# Side-chain replacements in a minibinder against a spider glutathione S-transferase

A helical leucine marked the spot where the first and second helices of a 76-residue minibinder came together on its target, glutathione S-transferase 2 isoform X1 from Parasteatoda tepidariorum.

Target sequence, possibly a single domain: MPIDLYMHPMSSPCRAVLITAEQLGIKFNKKIVDVLTGEQFTPEYMKINPQHCVPTINDDGFFLWESRAILKYLVNQYAPNSLLYPKNPKIRATVDRLLYFDIDVLYKAQQEVLYPTISKGETADSEKQEAYKKALEYLEMFLSKTAYVAGNSVTIADYSILASITSTEVC

Starting binder: MTQEERDEEIRELIREFRAVQVLLSEAIAEGASRERIDELQERLLDLTDRQIRLPYPEDASPEIREFRESYDRFMQ

Co-folded model of the target and the binder:
Amino acid sequence: MPIDLYMHPMSSPCRAVLITAEQLGIKFNKKIVDVLTGEQFTPEYMKINPQHCVPTINDDGFFLWESRAILKYLVNQYAPNSLLYPKNPKIRATVDRLLYFDIDVLYKAQQEVLYPTISKGETADSEKQEAYKKALEYLEMFLSKTAYVAGNSVTIADYSILASITSTEVC
Amino acid sequence: MTQEERDEEIRELIREFRAVQVLLSEAIAEGASRERIDELQERLLDLTDRQIRLPYPEDASPEIREFRESYDRFMQ
């Protein structure tokens, strides 16, 4: 049975999952969740994901959300020898660190500045602006050291970060 | 496109996105005009479209083609 993927095309974390799956040859049964009208808050969807977000997968009764966790799961479960998520502990730790940087530093700072500015015509406060500037500086630092964010070969960290920085399509 | 070429394009896209986002961050901090911010957003949207349509070593799967069509509908 194909894995169910609950998603919206405008959601950048969903795009990270799609890109990774394509590289791994994994097929989804895609189920569009209308996040623009609030479908994620329905009792039906909240039974699937009580945190009411996309992407969410259902792999034969195993429900999982958080795109960055999904990326790791897809490699570990369906392509465990893929160099997208290498098994060498130091390399894997580096990929994991960059996934945390991605969600907690880069994506968060970007959304806290760009969403108000682009979608509402508002200006984020100076603390958020500084955090966004620093996030981009950290990313440059990582990109200056190696060809790809985690080393000399592409990994799921690159796919996740690429998706995050395309998330200027808000509301 | 080879897998190596695709990987290199992903690398370049990350760098190009970051560079445009630096300009956008600076424009916001300086209180730039709405026209300037919209111009930078348009550049990010063009890069996003390039990322969405980035070729695969083999033809894009039906799943990717369907996704691209769905994305295009929501962008309209």
């Amino acid at each position: 049975m194909p894995i169910d993927l609950y998603m919206h095309p405008m959601s950048s974390p969903c795009r990270a999952v799609l890109i990774t799956a394509e590289q791994l040859g994994i097929k989804f049964n895609k189920k569009i969740v209308d996040v623009l009208t609030g479908e994620q808050f329905t009792p039906e969807y909240m039974k699937i994901n009580p945190q009411h977000c996309v992407p969410t997968i259902n792999d034969d009764g195993f429900f999982l959300w958080e795109s960055r966790a999904i990326l790791k799961y897809l490699v570990n479960q369906y392509a465990p020898n893929s160099l997208l998520y290498p098994k060498n502990p130091k390399i894997r730790a580096t990929v994991d660190r960059l996934l945390y940087f991605d969600i907690d530093v880069l994506y968060k700072a970007q959304q806290e500045v760009l969403y108000p500015t682009i979608s509402k015509g508002e200006t984020a406060d100076s603390e958020k602006q500084e955090a966004y500037k620093k996030a981009l500086e950290y990313l440059e630092m990582f990109l200056s050291k190696t060809a790809y964010v985690a080393g000399n070969s592409v990994t799921i960290a690159d796919y996740s970060i690429l998706a995050s920085i395309t998330s200027t399509e808000v509301c | 496109m080879t897998q190596e070429e695709r990987d290199e394009e992903i690398r370049e896209l990350i760098r190009e996105f970051r560079a445009v986002q630096v300009l956008l961050s600076e424009a916001i901090a300086e209180g730039a005009s709405r026209e300037r911010i919209d111009e930078l957003q348009e550049r990010l949207l063009d890069l996003t479209d390039r990322q969405i349509r980035l070729p695969y070593p083999e033809d894009a799967s039906p799943e990717i083609r369907e996704f691209r069509e769905s994305y295009d509908r929501f962008m309209q």

Binder helix 1 ran past that leucine, target Leu162, while helix 3 lay against the target's N-terminal region. All structures and binding changes were computed predictions, not measurements. Each candidate carried one replacement and was compared with the reference, the best design up to that point.

## E63D

The E63D candidate ranked about level with the starting design. In binder helix 3, Glu63 had rested against target Lys27 and made a backbone hydrogen bond to target Lys30. The shorter aspartate kept that bond and traded the Lys27 contact for a salt bridge with Lys30 and a hydrogen bond to the backbone of target Phe28. Either acid appeared to suit this lysine-bearing patch, and the reference stood.

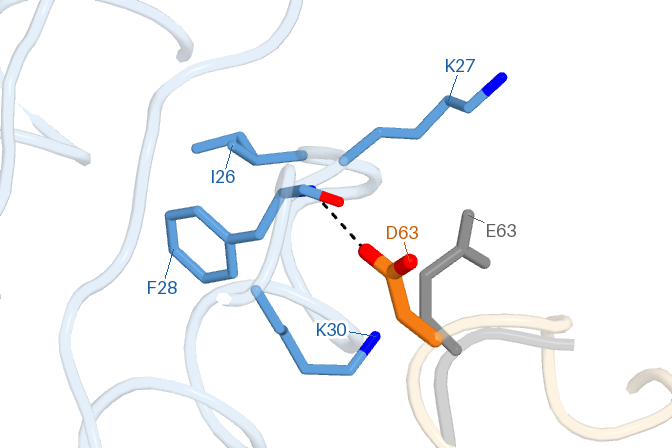
E63D, with the old side chain in gray, the new one in orange, and target Lys27, Phe28 and Lys30 in blue. Throughout, dashed lines are the polar contacts of just the one model drawn; some don't hold up in repeat predictions, and the text doesn't count them.

## S25E

With S25E, the design was predicted to bind far worse. Ser25, in binder helix 1, had sat against target Tyr132, but the candidate could not be placed reliably on the target. A long, charged side chain may not have fitted there.

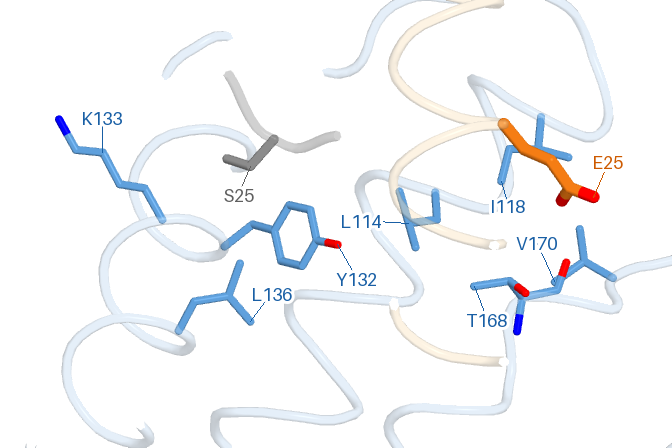
S25E laid onto the earlier pose, near target Tyr132, Lys133 and Leu136.

## I64T

I64T left predicted binding essentially unchanged and was not kept. Ile64 of binder helix 3 had leaned on target Glu22, and threonine hydrogen-bonded to the same residue. A polar contact apparently made up for the lost packing.

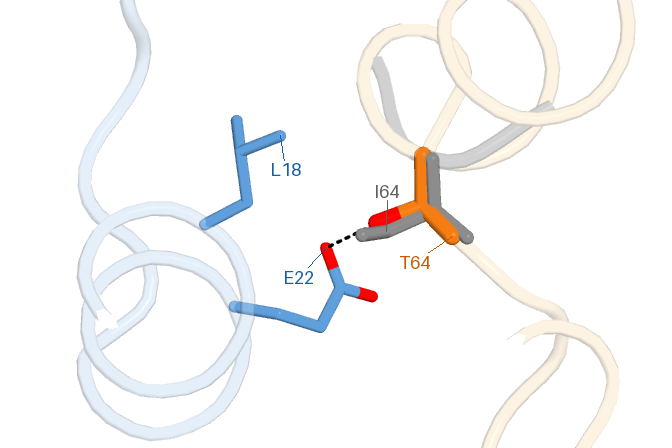
I64T beside target Leu18 and Glu22.

## I64L

The I64L candidate ranked lower than the reference. Leucine still touched target Glu22, and contacts elsewhere were both gained and lost, offering no clear explanation. Isoleucine and threonine branch at the beta carbon and leucine does not, so shape may have mattered.

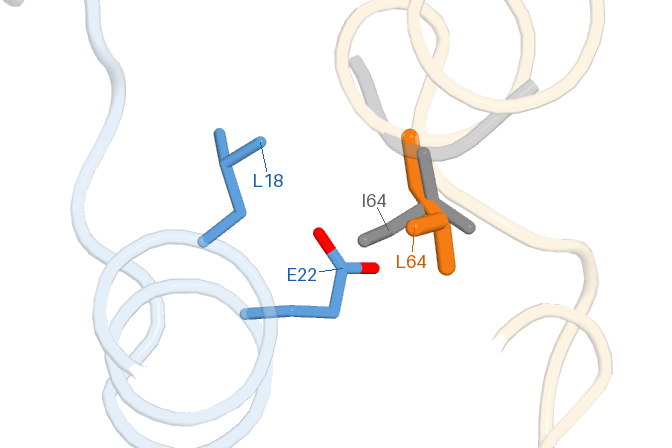
I64L beside target Leu18 and Glu22.

## S25K

S25K was predicted to destabilize the complex severely. The binder adopted a different pose, in which Lys25 had left target Tyr132 and only grazed target Met10. Since both charges had now fared badly, the likely difficulty was length or charge of either sign.

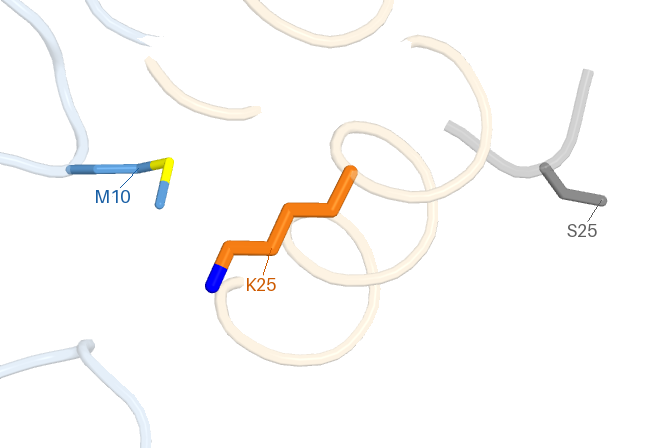
S25K near target Met10, with the old binder laid onto the new pose.

## I14R

The I14R candidate ranked far lower. Ile14 of binder helix 1 had nestled among target Leu143, Asp158, Leu162 and Ile165. With arginine the binder docked differently, and the new side chain met target Thr166. The mostly nonpolar pocket probably could not accommodate a long, charged group, despite its aspartate.

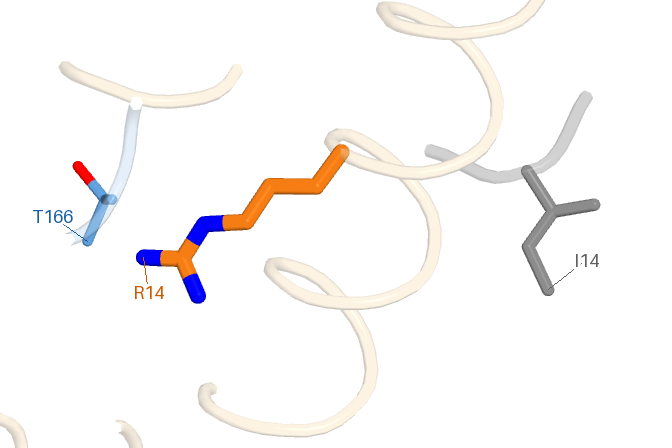
I14R near target Thr166, with the old binder laid onto the new pose.

## T48I

The design carrying T48I was predicted to bind worse. Thr48, in binder helix 2, had only brushed target Arg15 and Thr166, whereas isoleucine pressed against target Thr166 and Cys171. Meanwhile, binder Phe17 lost target Leu162, and binder Ile37 lost target Thr117. The added bulk may have gained local packing at the expense of the wider fit.

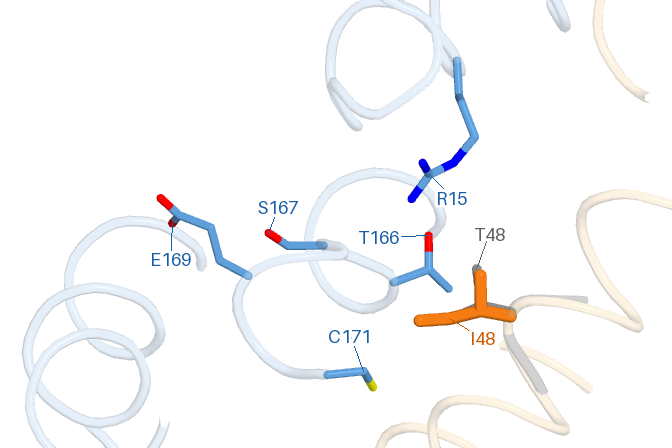
T48I among target Arg15, Thr166 and Cys171.

## E63L

E63L ranked far below the reference. Leucine gave up the glutamate's contacts with target Lys27 and Lys30 and found no lasting partner. The pose shifted, and distant contacts disappeared, including the hydrogen bond from binder Gln3 to target Gln23. Together with E63D, this suggested that an acid here helped to position the binder.

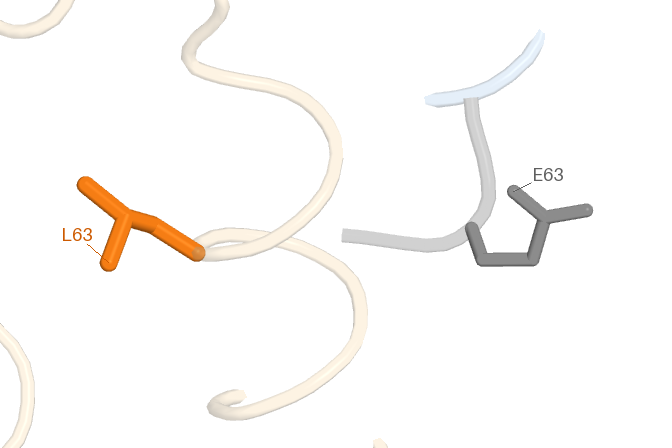
E63L, with the old binder laid onto the new pose and no target residue near enough to draw.

## I14L

Predicted binding was about the same with I14L. Leucine occupied the isoleucine's pocket, retaining target Leu143, Asp158 and Leu162 while exchanging Ile165 for Ile161. The pocket seemed to accept either aliphatic shape, and the reference kept Ile14.

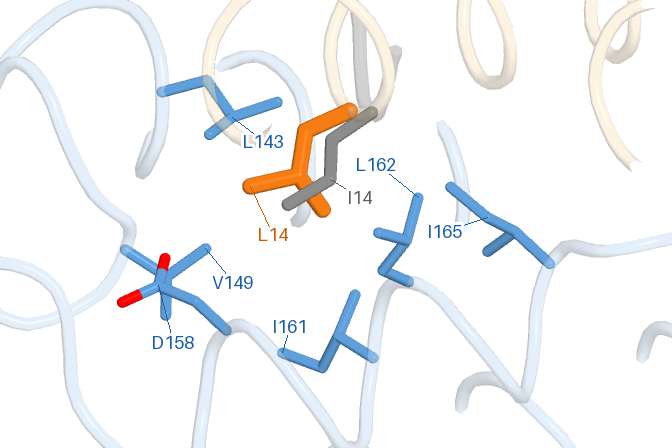
I14L among target Leu143, Asp158, Ile161, Leu162 and Ile165.

## F17L

F17L was predicted to stabilize the complex, and this candidate became the reference. Phe17 of binder helix 1 had touched target Leu162, Ile165 and Thr166, and leucine kept only Ile165 and Thr166. Although some packing was also lost elsewhere, new hydrogen bonds joined binder Arg15 to the backbone of target Thr146, the backbone of binder Gln21 to target Tyr132, and binder Gln41 to target Ser167. Removing the ring may have let the helices settle more favorably.

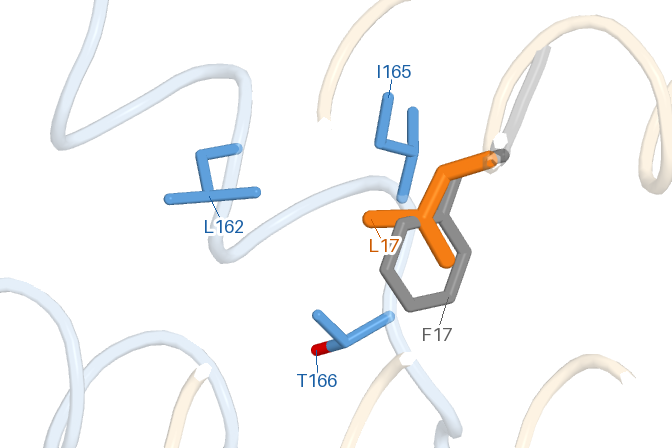
F17L beside target Leu162, Ile165 and Thr166.

## S25A

Added to F17L, S25A made no appreciable difference to the ranking and was set aside. Alanine lay against target Tyr132 as serine had, although binder Gln21 lost its backbone hydrogen bond to that tyrosine. Given the glutamate and lysine results, a small, uncharged side chain seemed to matter more than the hydroxyl.

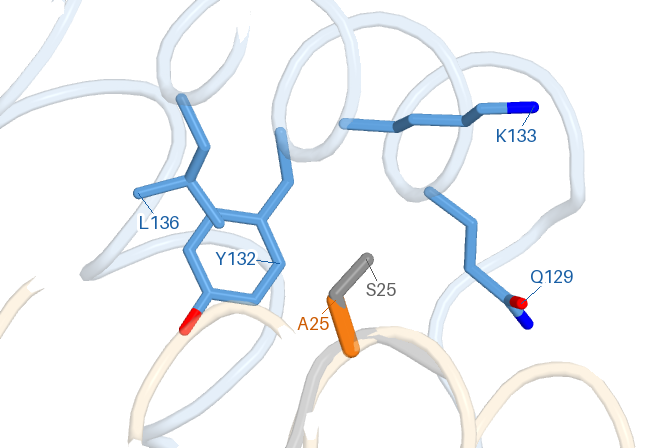
S25A near target Gln129, Tyr132, Lys133 and Leu136.

## Y71I

The Y71I candidate was predicted to bind worse. Tyr71, in binder helix 3, had covered target Pro9 and Met10, but isoleucine reached only Met10. Binder helix 2 gained contacts around target Ile19 while losing those with target Ser167. The broad ring may have seated this part of the binder better than a shorter, branched side chain could.

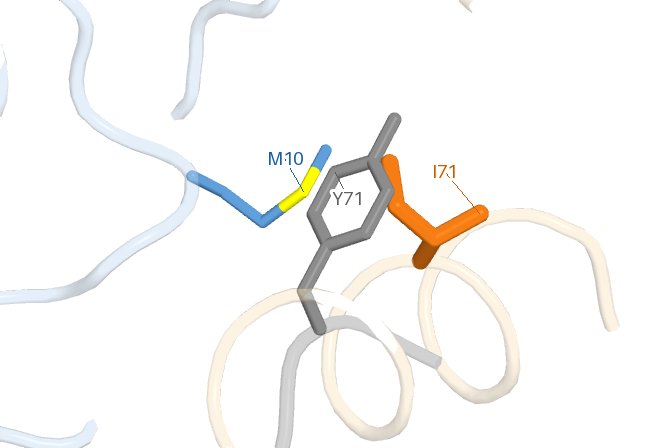
Y71I near target Met10, with the old binder laid onto the new pose.

## P55I

P55I ranked higher and was carried forward with F17L. Pro55, at the end of binder helix 2, had made no consistent contact, whereas isoleucine lay against target Arg15, Leu18 and Ile19. Binder Thr48 and Gln51 also gained packing with target Arg15, although contacts with target Ser167 were lost. Covering this largely nonpolar patch probably helped, and removing proline may also have relaxed the helix end.

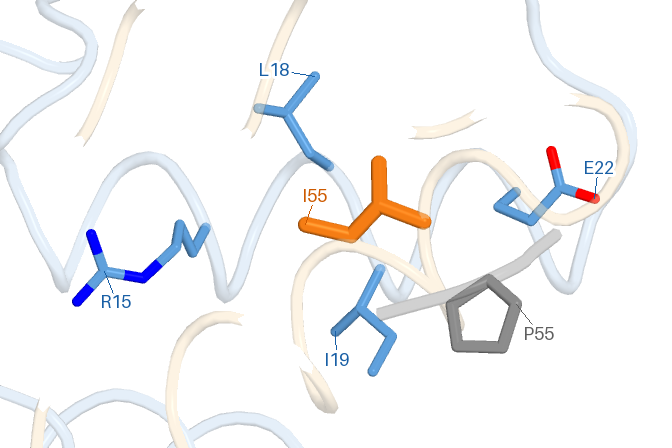
P55I near target Arg15, Leu18 and Ile19, with the old binder laid onto the new pose.

## I10V

Against the new reference, I10V ranked about the same and was not adopted. In binder helix 1, valine touched target Tyr159 and Leu162 just as isoleucine had, so the extra carbon appeared dispensable.

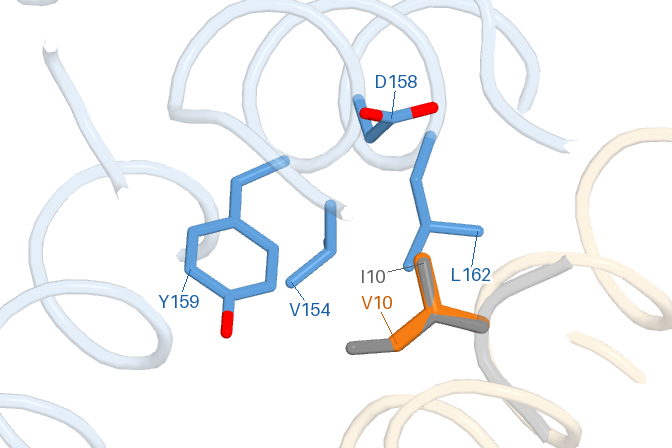
I10V beside target Tyr159 and Leu162.

## R18F

The R18F candidate was predicted to bind about as well as the reference. Arg18 of binder helix 1 had formed a salt bridge with target Glu140 and a hydrogen bond to the backbone of target Leu136, besides lying along target Leu139 and Glu140. Phenylalanine lost the polar links but contacted target Leu136, Leu139, Glu140 and Leu143. Broader packing apparently compensated without adding an advantage, and Arg18 stayed.

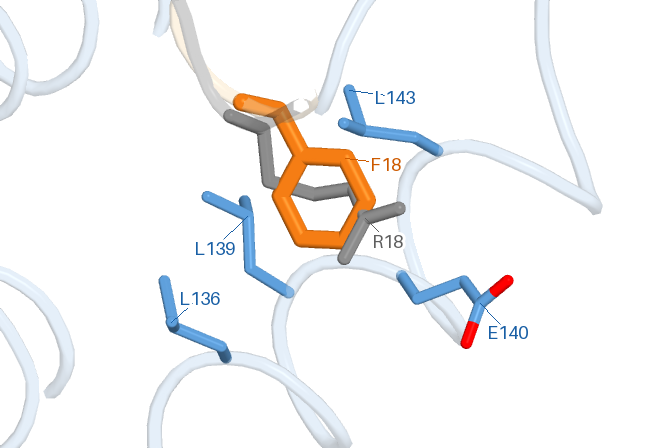
R18F among target Leu136, Leu139, Glu140 and Leu143.

## E66W

E66W had little effect on the predicted stability of the complex. In the current reference, Glu66 of binder helix 3 touched target Pro9. Tryptophan kept that contact and reached target Ile32, while binder Tyr71 regained target Met10. The added contacts may have been too peripheral to matter, and the replacement was dropped.

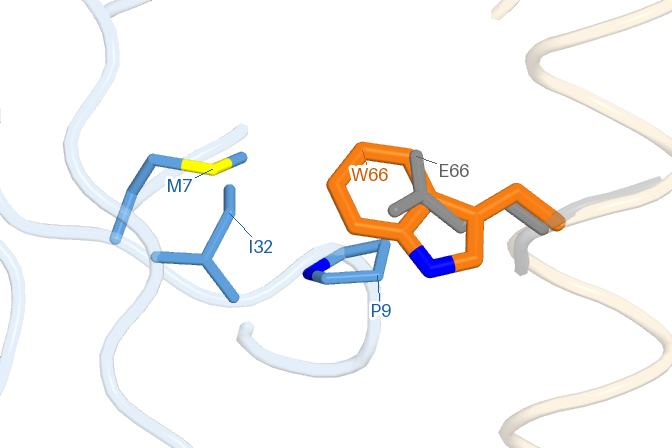
E66W beside target Met7, Pro9 and Ile32.

## R73L

With R73L, the ranking held steady, and so did the reference. Arg73 of binder helix 3 had formed a salt bridge with target Asp34 and rested on target Leu36, which leucine scarcely reached. That bridge, near the binder's end, probably contributed little.

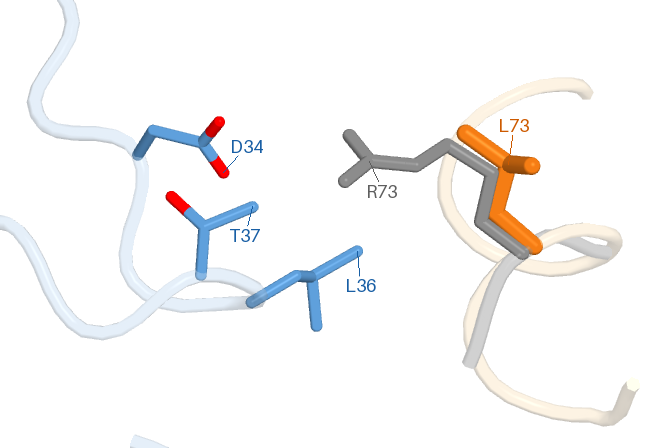
R73L near target Asp34, Leu36 and Thr37.

## F17L/P55I

The best design overall combined F17L/P55I. It ranked far higher than the starting design, and its interface was predicted with confidence.

Final binder: MTQEERDEEIRELIRELRAVQVLLSEAIAEGASRERIDELQERLLDLTDRQIRLIYPEDASPEIREFRESYDRFMQ

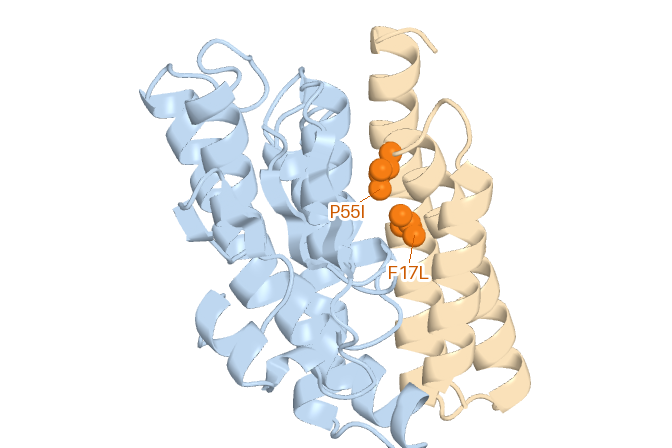
The final complex, with the target in pale blue, the binder in pale orange and the F17L/P55I side chains as orange spheres.

## What the target wanted from a binder

The predictions favored an aliphatic face on binder helix 1, set against target Leu143, Tyr159, Leu162 and Ile165. That meant isoleucine or valine at binder position 10, isoleucine or leucine at 14, and leucine over phenylalanine at 17. Binder Arg15 and Gln21 supplied hydrogen bonds alongside, and position 25 suited serine or alanine against target Tyr132. On helix 2, isoleucine at 55 extended the interface over target Arg15, Leu18 and Ile19. Binder positions 18, 66 and 73 each tolerated a nonpolar replacement without benefit.

The changes most worth avoiding were long, charged side chains at binder positions 14 and 25, and leucine in place of the acid at 63. Isoleucine at 48 or 71 and leucine at 64 carried smaller predicted penalties. The preferences at 63, 64 and 71 may depend on the pose, since those residues made no steady contact in the final model.